Scientist: Which surface of this bacterial acylphosphatase does the nanobody cover? Here are the sequences, numbered sequentially along each chain rather than by an antibody scheme.

Target: MLKQVHLYIKGDVIGVGFRAWTKIQAKIIGVTGWVKNVHIHEDIYGTGGGVEAQIQGEEEKVKQIIELIKNGPPVSHVSGVQIFWQEPKEIFDEFKIVK

Starting nanobody: EVQLVESGGGLVQPGGSLRLSCAASGRNLATSPQAWYRQAPGKGRELVAGIGMSPGKSYADSVKGRFTISRDNAKNTLYLQMNSLRPEDTAVYYCVAPSMLAYPVARGQDRLHNYWGQGTLVTVSS

Folding the sequences together gives this model.
């Protein structure tokens, strides 16, 4: 059964290859969706910006990539991840980096 | 523990207005996205409105232009202003918050589901 999450990733996660790393992990695990940087979104991410993603896939695979994201790539420092489980409305057929 | 308490539901005539409130504890709404969902009789839960997501606020097509999501960070309260109500808006409305993993995360049994309030019933009928 297809599952979807919307992720809000806080920490020192800008300028450290987070999006590229996430795309690689998504391809390895077999999930689709998108990831992007969010700059200057003070209310949710704090002053340094953050990373936002939507991820679709089998539930266990979605949980698997969330576990990887909690640590992030080398050099990053993830201080928190907020996770919204959603009903898929749009079917993603690849994992993209979004500007 | 995150707790979400909805209020403001009731019986209203078509064309009327209601304002729903969701008081939150255990979660700072100023730094967290939130959403309103609804469940009509015999239907699944559907997203009505979200706040704090890119691009900020979002709405289901069926409520655009009629419903407004907002929050009061000082009161830690989420709102849904519902105008021009229709019989098809009849549903139980739920305040919904994301699960959160804080650094450092040492536990493997993180909650991997949303937090839901108990709901408030809105009935739109003549």
């Amino acid at each position: 059964m297809l599952k979807q999450v919307h992720l809000y990733i806080k920490g020192d996660v800008i300028g450290v290859g987070f999006r590229a790393w996430t795309k690689i992990q998504a391809k390895i695990i077999g999930v689709t969706g998108w990831v992007k940087n969010v700059h200057i979104h003070e209310d949710i991410y704090g002053t340094g910006g953050g990373v936002e993603a939507q991820i679709q896939g089998e539930e266990e695979k979605v949980k698997q990539i969330i576990e990887l994201i909690k640590n992030g790539p080398p050099v990053s420092h993830v201080s928190g991840v907020q996770i919204f489980w959603q009903e898929p409305k749009e079917i993603f057929d690849e994992f993209k980096i979004v500007k | 523990e995150v707790q979400l308490v909805e209020s403001g539901g009731g019986l209203v005539q078509p064309g009327g207005s209601l304002r729903l409130s969701c008081a939150a504890s255990g979660r700072n709404l100023a730094t967290s996205p939130q959403a309103w969902y609804r469940q009509a009789p015999g239907k699944g839960r559907e997203l009505v409105a979200g706040i704090g997501m890119s691009p900020g606020k979002s709405y289901a097509d069926s409520v655009k232009g009629r419903f407004t999501i907002s929050r009061d960070n000082a009161k830690n309260t989420l709102y849904l202003q519902m105008n021009s109500l229709r019989p098809e808006d009849t549903a139980v409305y739920y305040c919904v918050a994301p699960s959160m993993l804080a650094y450092p995360v040492a536990r493997g049994q993180d909650r991997l589901h949303n937090y839901w309030g108990q709901g408030t019933l809105v009935t739109v009928s003549s």

Colleague: Mainly the strand running from the target's Val78 to Gln86, along with nearby Tyr8 and Glu52 and the helix residues Ile44, Lys63 and Lys70. The binder's CDR3 loop lies along that strand, making backbone hydrogen bonds to it, while CDR1 reaches the target's Gln82 and CDR2 meets its Tyr8 and Glu52. All the structures and binding outcomes here are computed predictions, not measurements.

Scientist: What happens on mutating the binder's proline 98 to lysine?

Colleague: The variant ranks far worse. Pro98, in CDR3, rests against the target's Gln82, Ile83 and Phe84. With lysine there is no reliable model of the complex, so I can only infer that a long, charged chain is a poor substitute for a compact ring pressed against the strand.

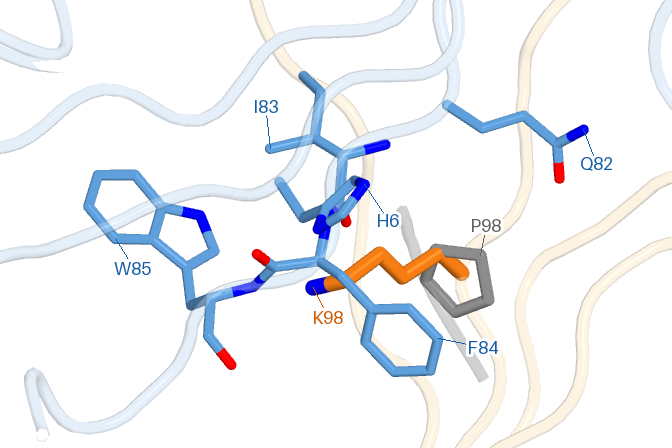
Proline 98 to lysine on the earlier pose, with the old side chain gray, the new one orange and target residues, including Gln82, Ile83 and Phe84, blue. Only one of the repeated predictions is pictured each time, with dashes for its possible hydrogen bonds; a bond that most other predictions lack is treated as absent in the text.

Scientist: And arginine 27 to histidine, in CDR1?

Colleague: The modelled interaction gets much weaker. Arg27 only grazes the target's Gln82, yet the histidine variant cannot be placed with confidence. So slight a contact does not explain so large a loss.

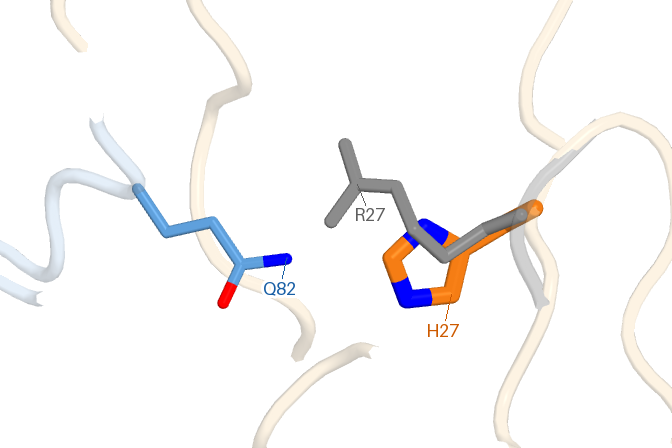
Arginine 27 to histidine, beside the target's Gln82.

Scientist: What about glycine 52 to leucine, in CDR2?

Colleague: The predicted effect is positive, and this variant becomes the incumbent, the best design so far and the base for further mutations. Gly52 hardly reaches the target's Tyr8 and Ile44. Leu52 makes a backbone hydrogen bond to Tyr8 and lies against the target's Phe84, so it probably adds nonpolar packing where glycine has no side chain to offer.

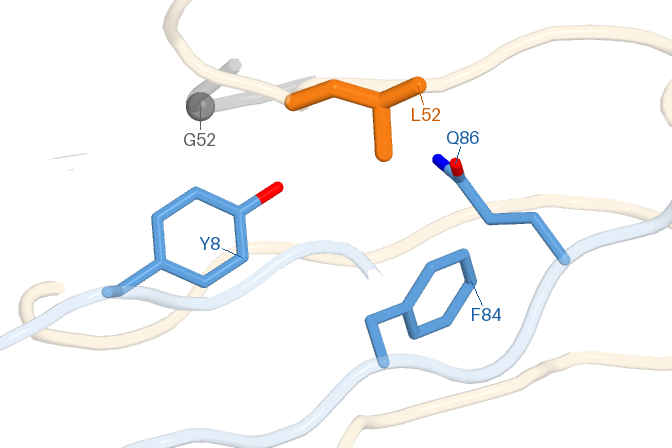
Glycine 52 to leucine on the new pose, with the target's Tyr8, Phe84 and Gln86.

Scientist: Suppose we take that leucine 52 to tyrosine?

Colleague: That ranks far worse than the incumbent. Tyr52 still meets the target's Phe84, but the backbone bond to Tyr8 goes, as does the hydrogen bond from the binder's Ser54 to the target's Glu52. The larger ring may push CDR2 out of position.

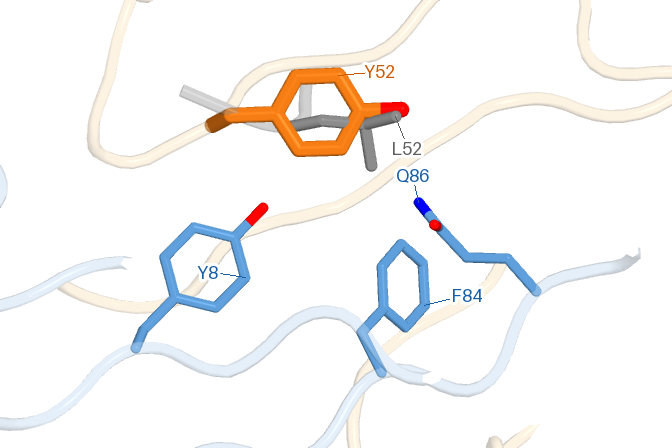
Leucine 52 to tyrosine, near the target's Tyr8, Phe84 and Gln86.

Scientist: How do threonine 31 to histidine, serine 32 to threonine and leucine 52 to histidine fare together?

Colleague: Their predicted effect is strongly negative. In CDR1, His31 keeps contact with the target's Asp43 and adds Ile44, but loses the backbone hydrogen bond to Gln82. Thr32 touches that glutamine without serine's hydrogen bond. In CDR2, His52 still bonds to the target's Tyr8 but leaves Phe84. Any of these losses could matter, and no single mutation can be blamed.

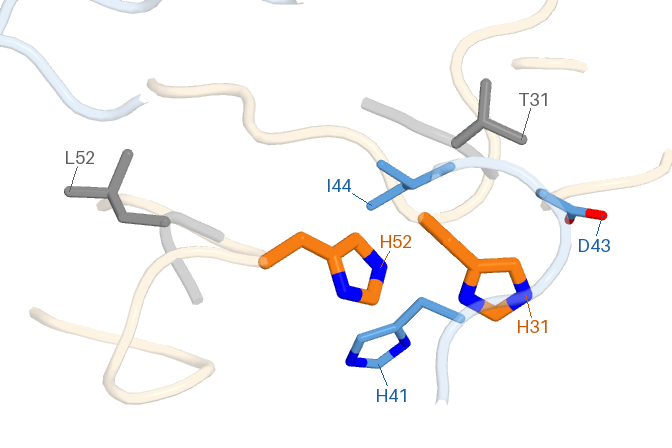
Threonine 31 to histidine and leucine 52 to histidine on the new pose, with the target's His41, Asp43 and Ile44.

Scientist: Back in CDR3, what does serine 99 to tryptophan do?

Colleague: It makes the modelled interaction much weaker. Ser99 pairs backbone to backbone with the target's Ile83, and the tryptophan variant has no dependable binding arrangement. Where main chains approach so closely, there is probably little room for an indole ring.

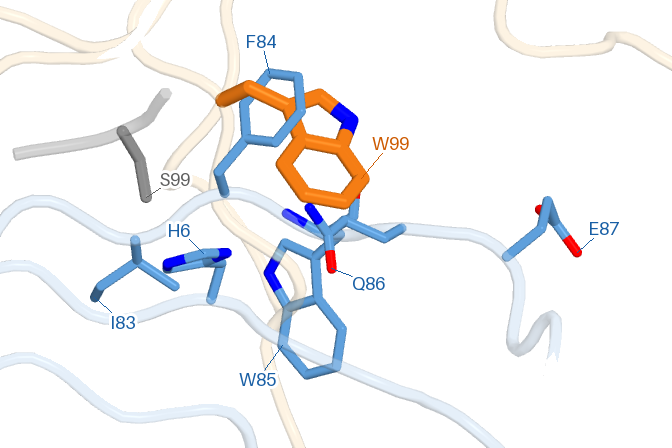
Serine 99 to tryptophan on the earlier pose, with target residues including Ile83, Phe84 and Trp85.

Scientist: And methionine 53 to tyrosine, in CDR2?

Colleague: This one ranks far worse. The incumbent's Met53 nestles among the target's Tyr8, His41 and Ile44, while the variant's placement is uncertain. A flexible methionine may adapt to that surface in a way a rigid ring cannot.

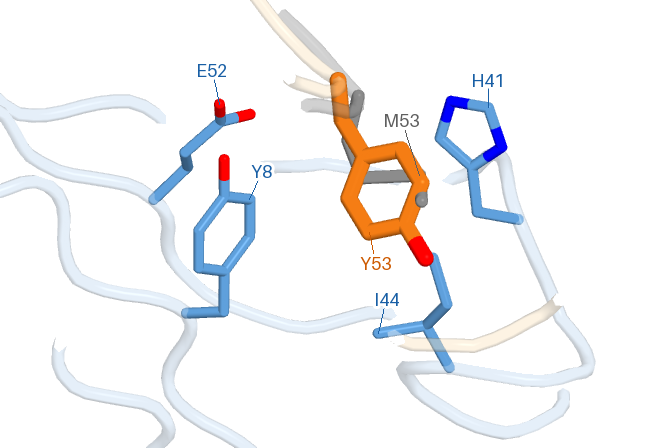
Methionine 53 to tyrosine, with the target's Tyr8, His41, Ile44 and Glu52.

Scientist: What comes of changing the binder's proline 98 to leucine?

Colleague: A large negative predicted effect. Proline's contacts with the target's Gln82, Ile83 and Phe84 give way to an unreliable model. Leucine is nonpolar, so lysine's charge is unlikely to be the whole problem at this position. Proline's shape or its restraint on the backbone may be what counts.

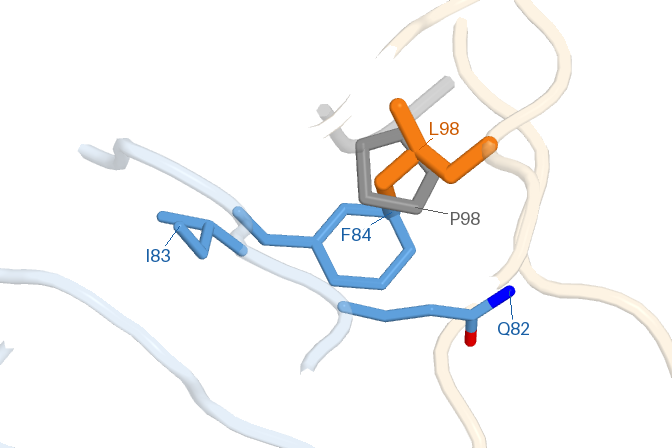
Proline 98 to leucine, with the target's Gln82, Ile83 and Phe84.

Scientist: How about alanine 30 to leucine, in CDR1?

Colleague: It ranks worse. Either residue merely brushes the target's Asp43, so the added bulk gains nothing there. Meanwhile the binder's Pro98 loses contact with the target's Gln82 and Ile83, which suggests an indirect disturbance of CDR3.

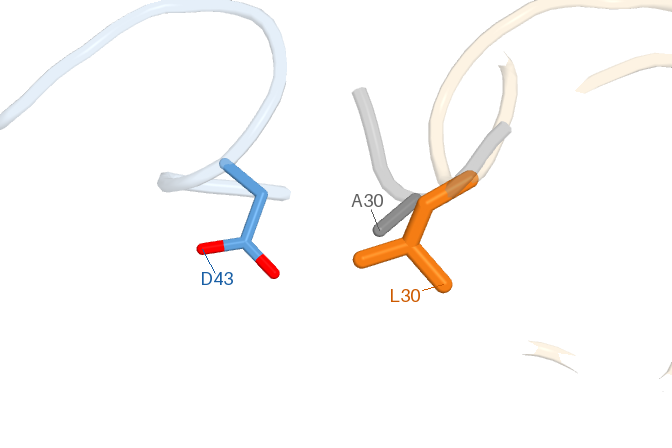
Alanine 30 to leucine, beside the target's Asp43.

Scientist: And asparagine 114 to aspartate, in CDR3?

Colleague: The modelled interaction becomes far weaker. Asn114 sits against the target's Phe84 and Trp85 and hydrogen bonds to the Trp85 backbone. No trustworthy complex emerges with aspartate. It is similar in size, but it is charged and lacks the amide's hydrogen bond donor, which that backbone may require.

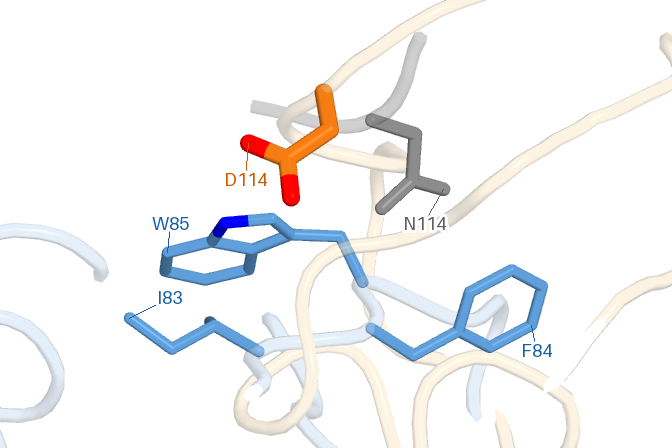
Asparagine 114 to aspartate on the earlier pose, with the target's Ile83, Phe84 and Trp85.

Scientist: What about the binder's serine 99 to glycine?

Colleague: The variant ranks better, so the incumbent now carries Gly99 along with Leu52. The backbone pairing with the target's Ile83 survives without a side chain. Elsewhere, the binder's Arg27 gains a hydrogen bond to the target's Gln82, and its Pro33 meets the target's Ile44. Taken with the tryptophan result, this suggests that minimal bulk here lets the loops settle against the target.

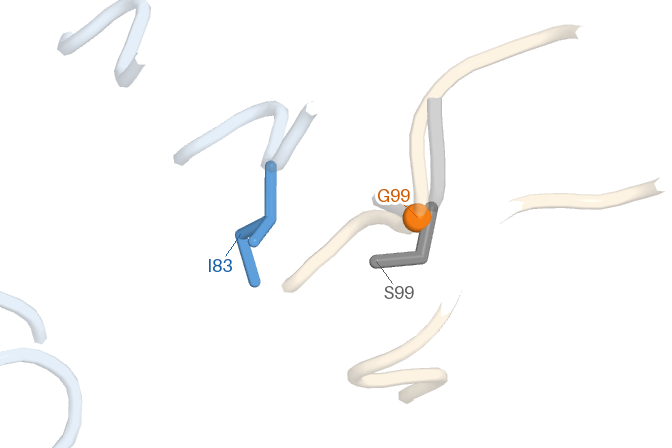
Serine 99 to glycine, beside the target's Ile83.

Scientist: In CDR1, how does serine 32 to methionine fare?

Colleague: Its predicted effect is strongly negative. Ser32 hydrogen bonds to the target's Gln82, whereas Met32 finds no lasting partner and the binder shifts. The newly gained Arg27 and Pro33 contacts disappear, along with a salt bridge from the binder's Arg71 to the target's Asp43. The site seems to suit a small polar residue.

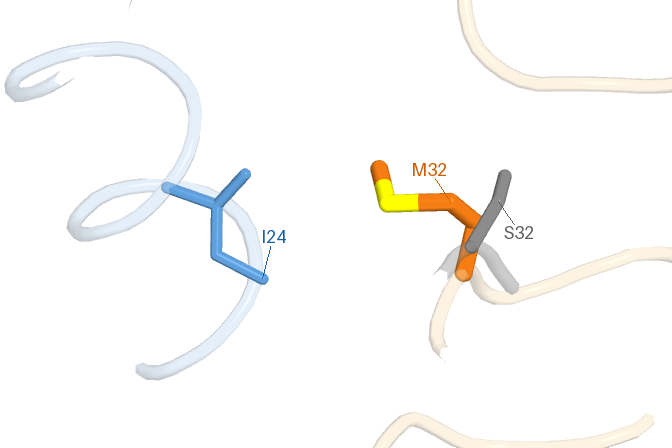
Serine 32 to methionine on the new pose, with the target's Ile24.

Scientist: What if we combine threonine 31 to valine, leucine 101 to isoleucine and histidine 113 to lysine?

Colleague: The modelled interaction gets stronger, and all three join the incumbent. In CDR1, Val31 keeps threonine's contact with the target's Asp43 and its backbone bond to Gln82. In CDR3, Ile101 retains leucine's packing against the target's Lys70 and Ile83 and its backbone pairing with Val81, and now packs against that valine too. Lys113 largely gives up histidine's contact with the target's Trp85.

The binder's Tyr103 also gains a hydrogen bond to the target's Lys70 backbone and contacts with Gly80 and Val81. A closer fit along the strand is a plausible cause, though the credit cannot be divided among the mutations.

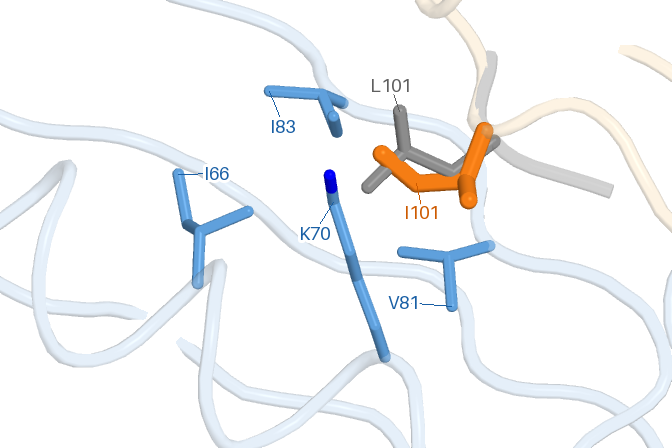
Leucine 101 to isoleucine, with the target's Ile66, Lys70, Val81 and Ile83.

Scientist: And arginine 27 to threonine, serine 54 to asparagine and asparagine 114 to glycine, one in each binder loop?

Colleague: Together they rank far worse. The original residues hydrogen bond to the target's Gln82, Glu52 and Trp85 backbone, respectively. The variant has no convincing fit, so I cannot tell which change matters most.

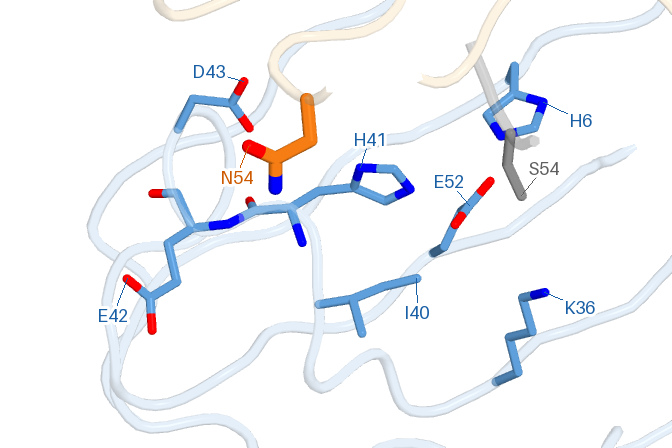
Serine 54 to asparagine on the earlier pose, with target residues including Lys36, His41 and Glu52.

Scientist: What of serine 54 to asparagine with tyrosine 103 to phenylalanine and lysine 113 to arginine?

Colleague: The predicted effect is negative. Asn54 preserves the hydrogen bond to the target's Glu52, and Arg113, like lysine, only skims the target's Trp85. Phe103 still covers the target's Val78 through Val81 but, lacking the hydroxyl, loses the bond to the Lys70 backbone. The binder's framework Tyr37 also leaves the target's Phe84. The missing hydroxyl is a reasonable suspect, but no variant isolates it.

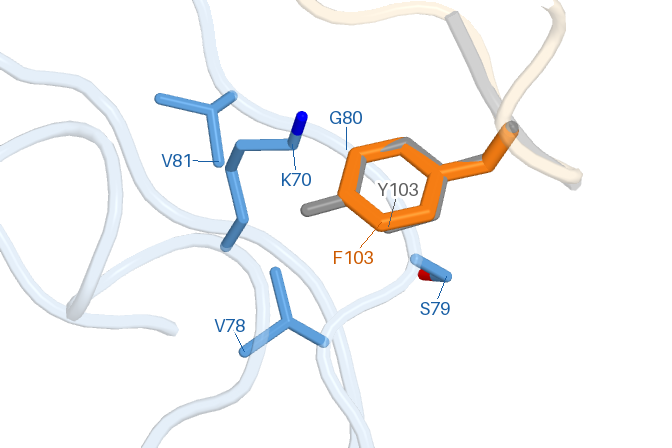
Tyrosine 103 to phenylalanine, with the target's Lys70 and Val78 through Val81.

Scientist: How does the binder's asparagine 114 to serine do?

Colleague: It ranks far below the incumbent. Asn114 packs against the target's Trp85 and bonds to its backbone, and with serine the complex is too uncertain to interpret. Serine can donate a hydrogen bond but may be too short. Alongside aspartate, that points to a need for both the amide and its reach.

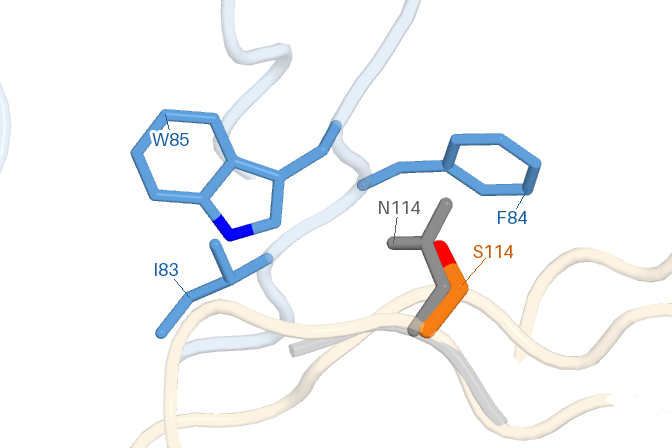
Asparagine 114 to serine on the earlier pose, with the target's Ile83, Phe84 and Trp85.

Scientist: And leucine 52 to aspartate, in CDR2?

Colleague: The modelled interaction is much weaker. In this incumbent, Leu52 lies against the target's Asp43 and Ile44. Asp52 holds no stable contact, and the binder's Ser54 loses its bond to the target's Glu52. A carboxylate is probably repelled by these acidic neighbours, and it cannot replace leucine's nonpolar surface.

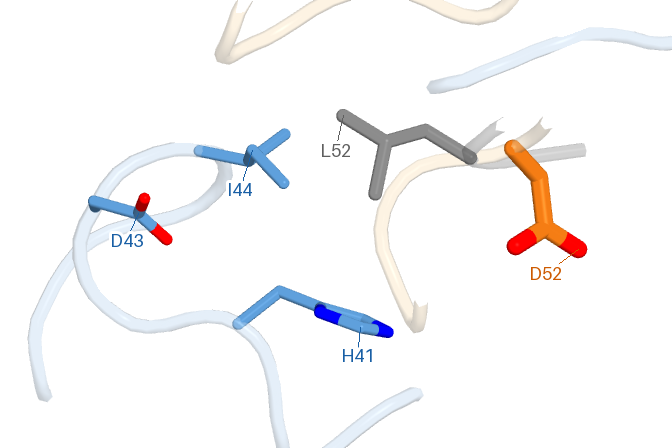
Leucine 52 to aspartate, with the target's His41, Asp43 and Ile44.

Scientist: What does proline 98 to asparagine do in CDR3?

Colleague: The predicted effect is large and negative. Pro98 here touches the target's Gln82 and Phe84, and the asparagine variant cannot be positioned reliably. Charged, nonpolar and now small polar replacements all fare badly, which suggests that the ring itself matters.

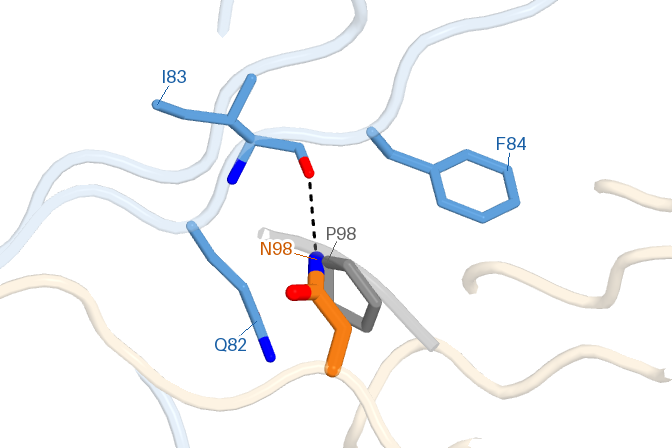
Proline 98 to asparagine, with the target's Gln82, Ile83 and Phe84.

Scientist: Which design ranks best overall?

Colleague: The one carrying glycine 52 to leucine, serine 99 to glycine, threonine 31 to valine, leucine 101 to isoleucine and histidine 113 to lysine. It ranks far better than the start, and its interface is predicted with confidence.

Its sequence is: EVQLVESGGGLVQPGGSLRLSCAASGRNLAVSPQAWYRQAPGKGRELVAGILMSPGKSYADSVKGRFTISRDNAKNTLYLQMNSLRPEDTAVYYCVAPGMIAYPVARGQDRLKNYWGQGTLVTVSS

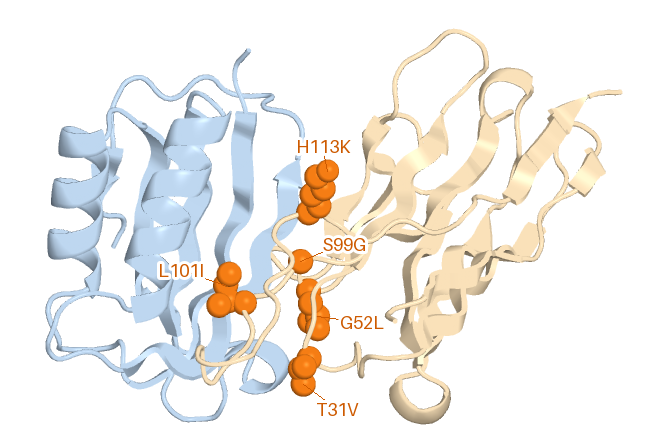
The whole final complex, with the target pale blue, the binder pale orange and side chains that differ from the start as orange spheres.

Scientist: So what does this target want from a binder?

Colleague: The predictions favor a CDR3 that hugs the target's strand, with proline at 98 against Gln82 and Phe84, glycine at 99 pairing with Ile83, and a branched nonpolar residue at 101 pairing with Val81. Further along that loop, the best design has Tyr103 and Asp110 engaging the target's Lys70 through a hydrogen bond and a salt bridge, while Leu112 and Asn114 bond to the target's Trp85.

Around that core, they favor the binder's Arg27 and Ser32 as polar partners for the target's Gln82, leucine and methionine at binder positions 52 and 53 for nonpolar packing, and a hydrogen bonding side chain at 54 facing the target's Glu52. They argue against replacing the binder's Pro98 or Asn114, adding bulk at 30, 32 or 99, putting tyrosine at 52 or 53, and setting a negative charge at 52, beside the target's Asp43.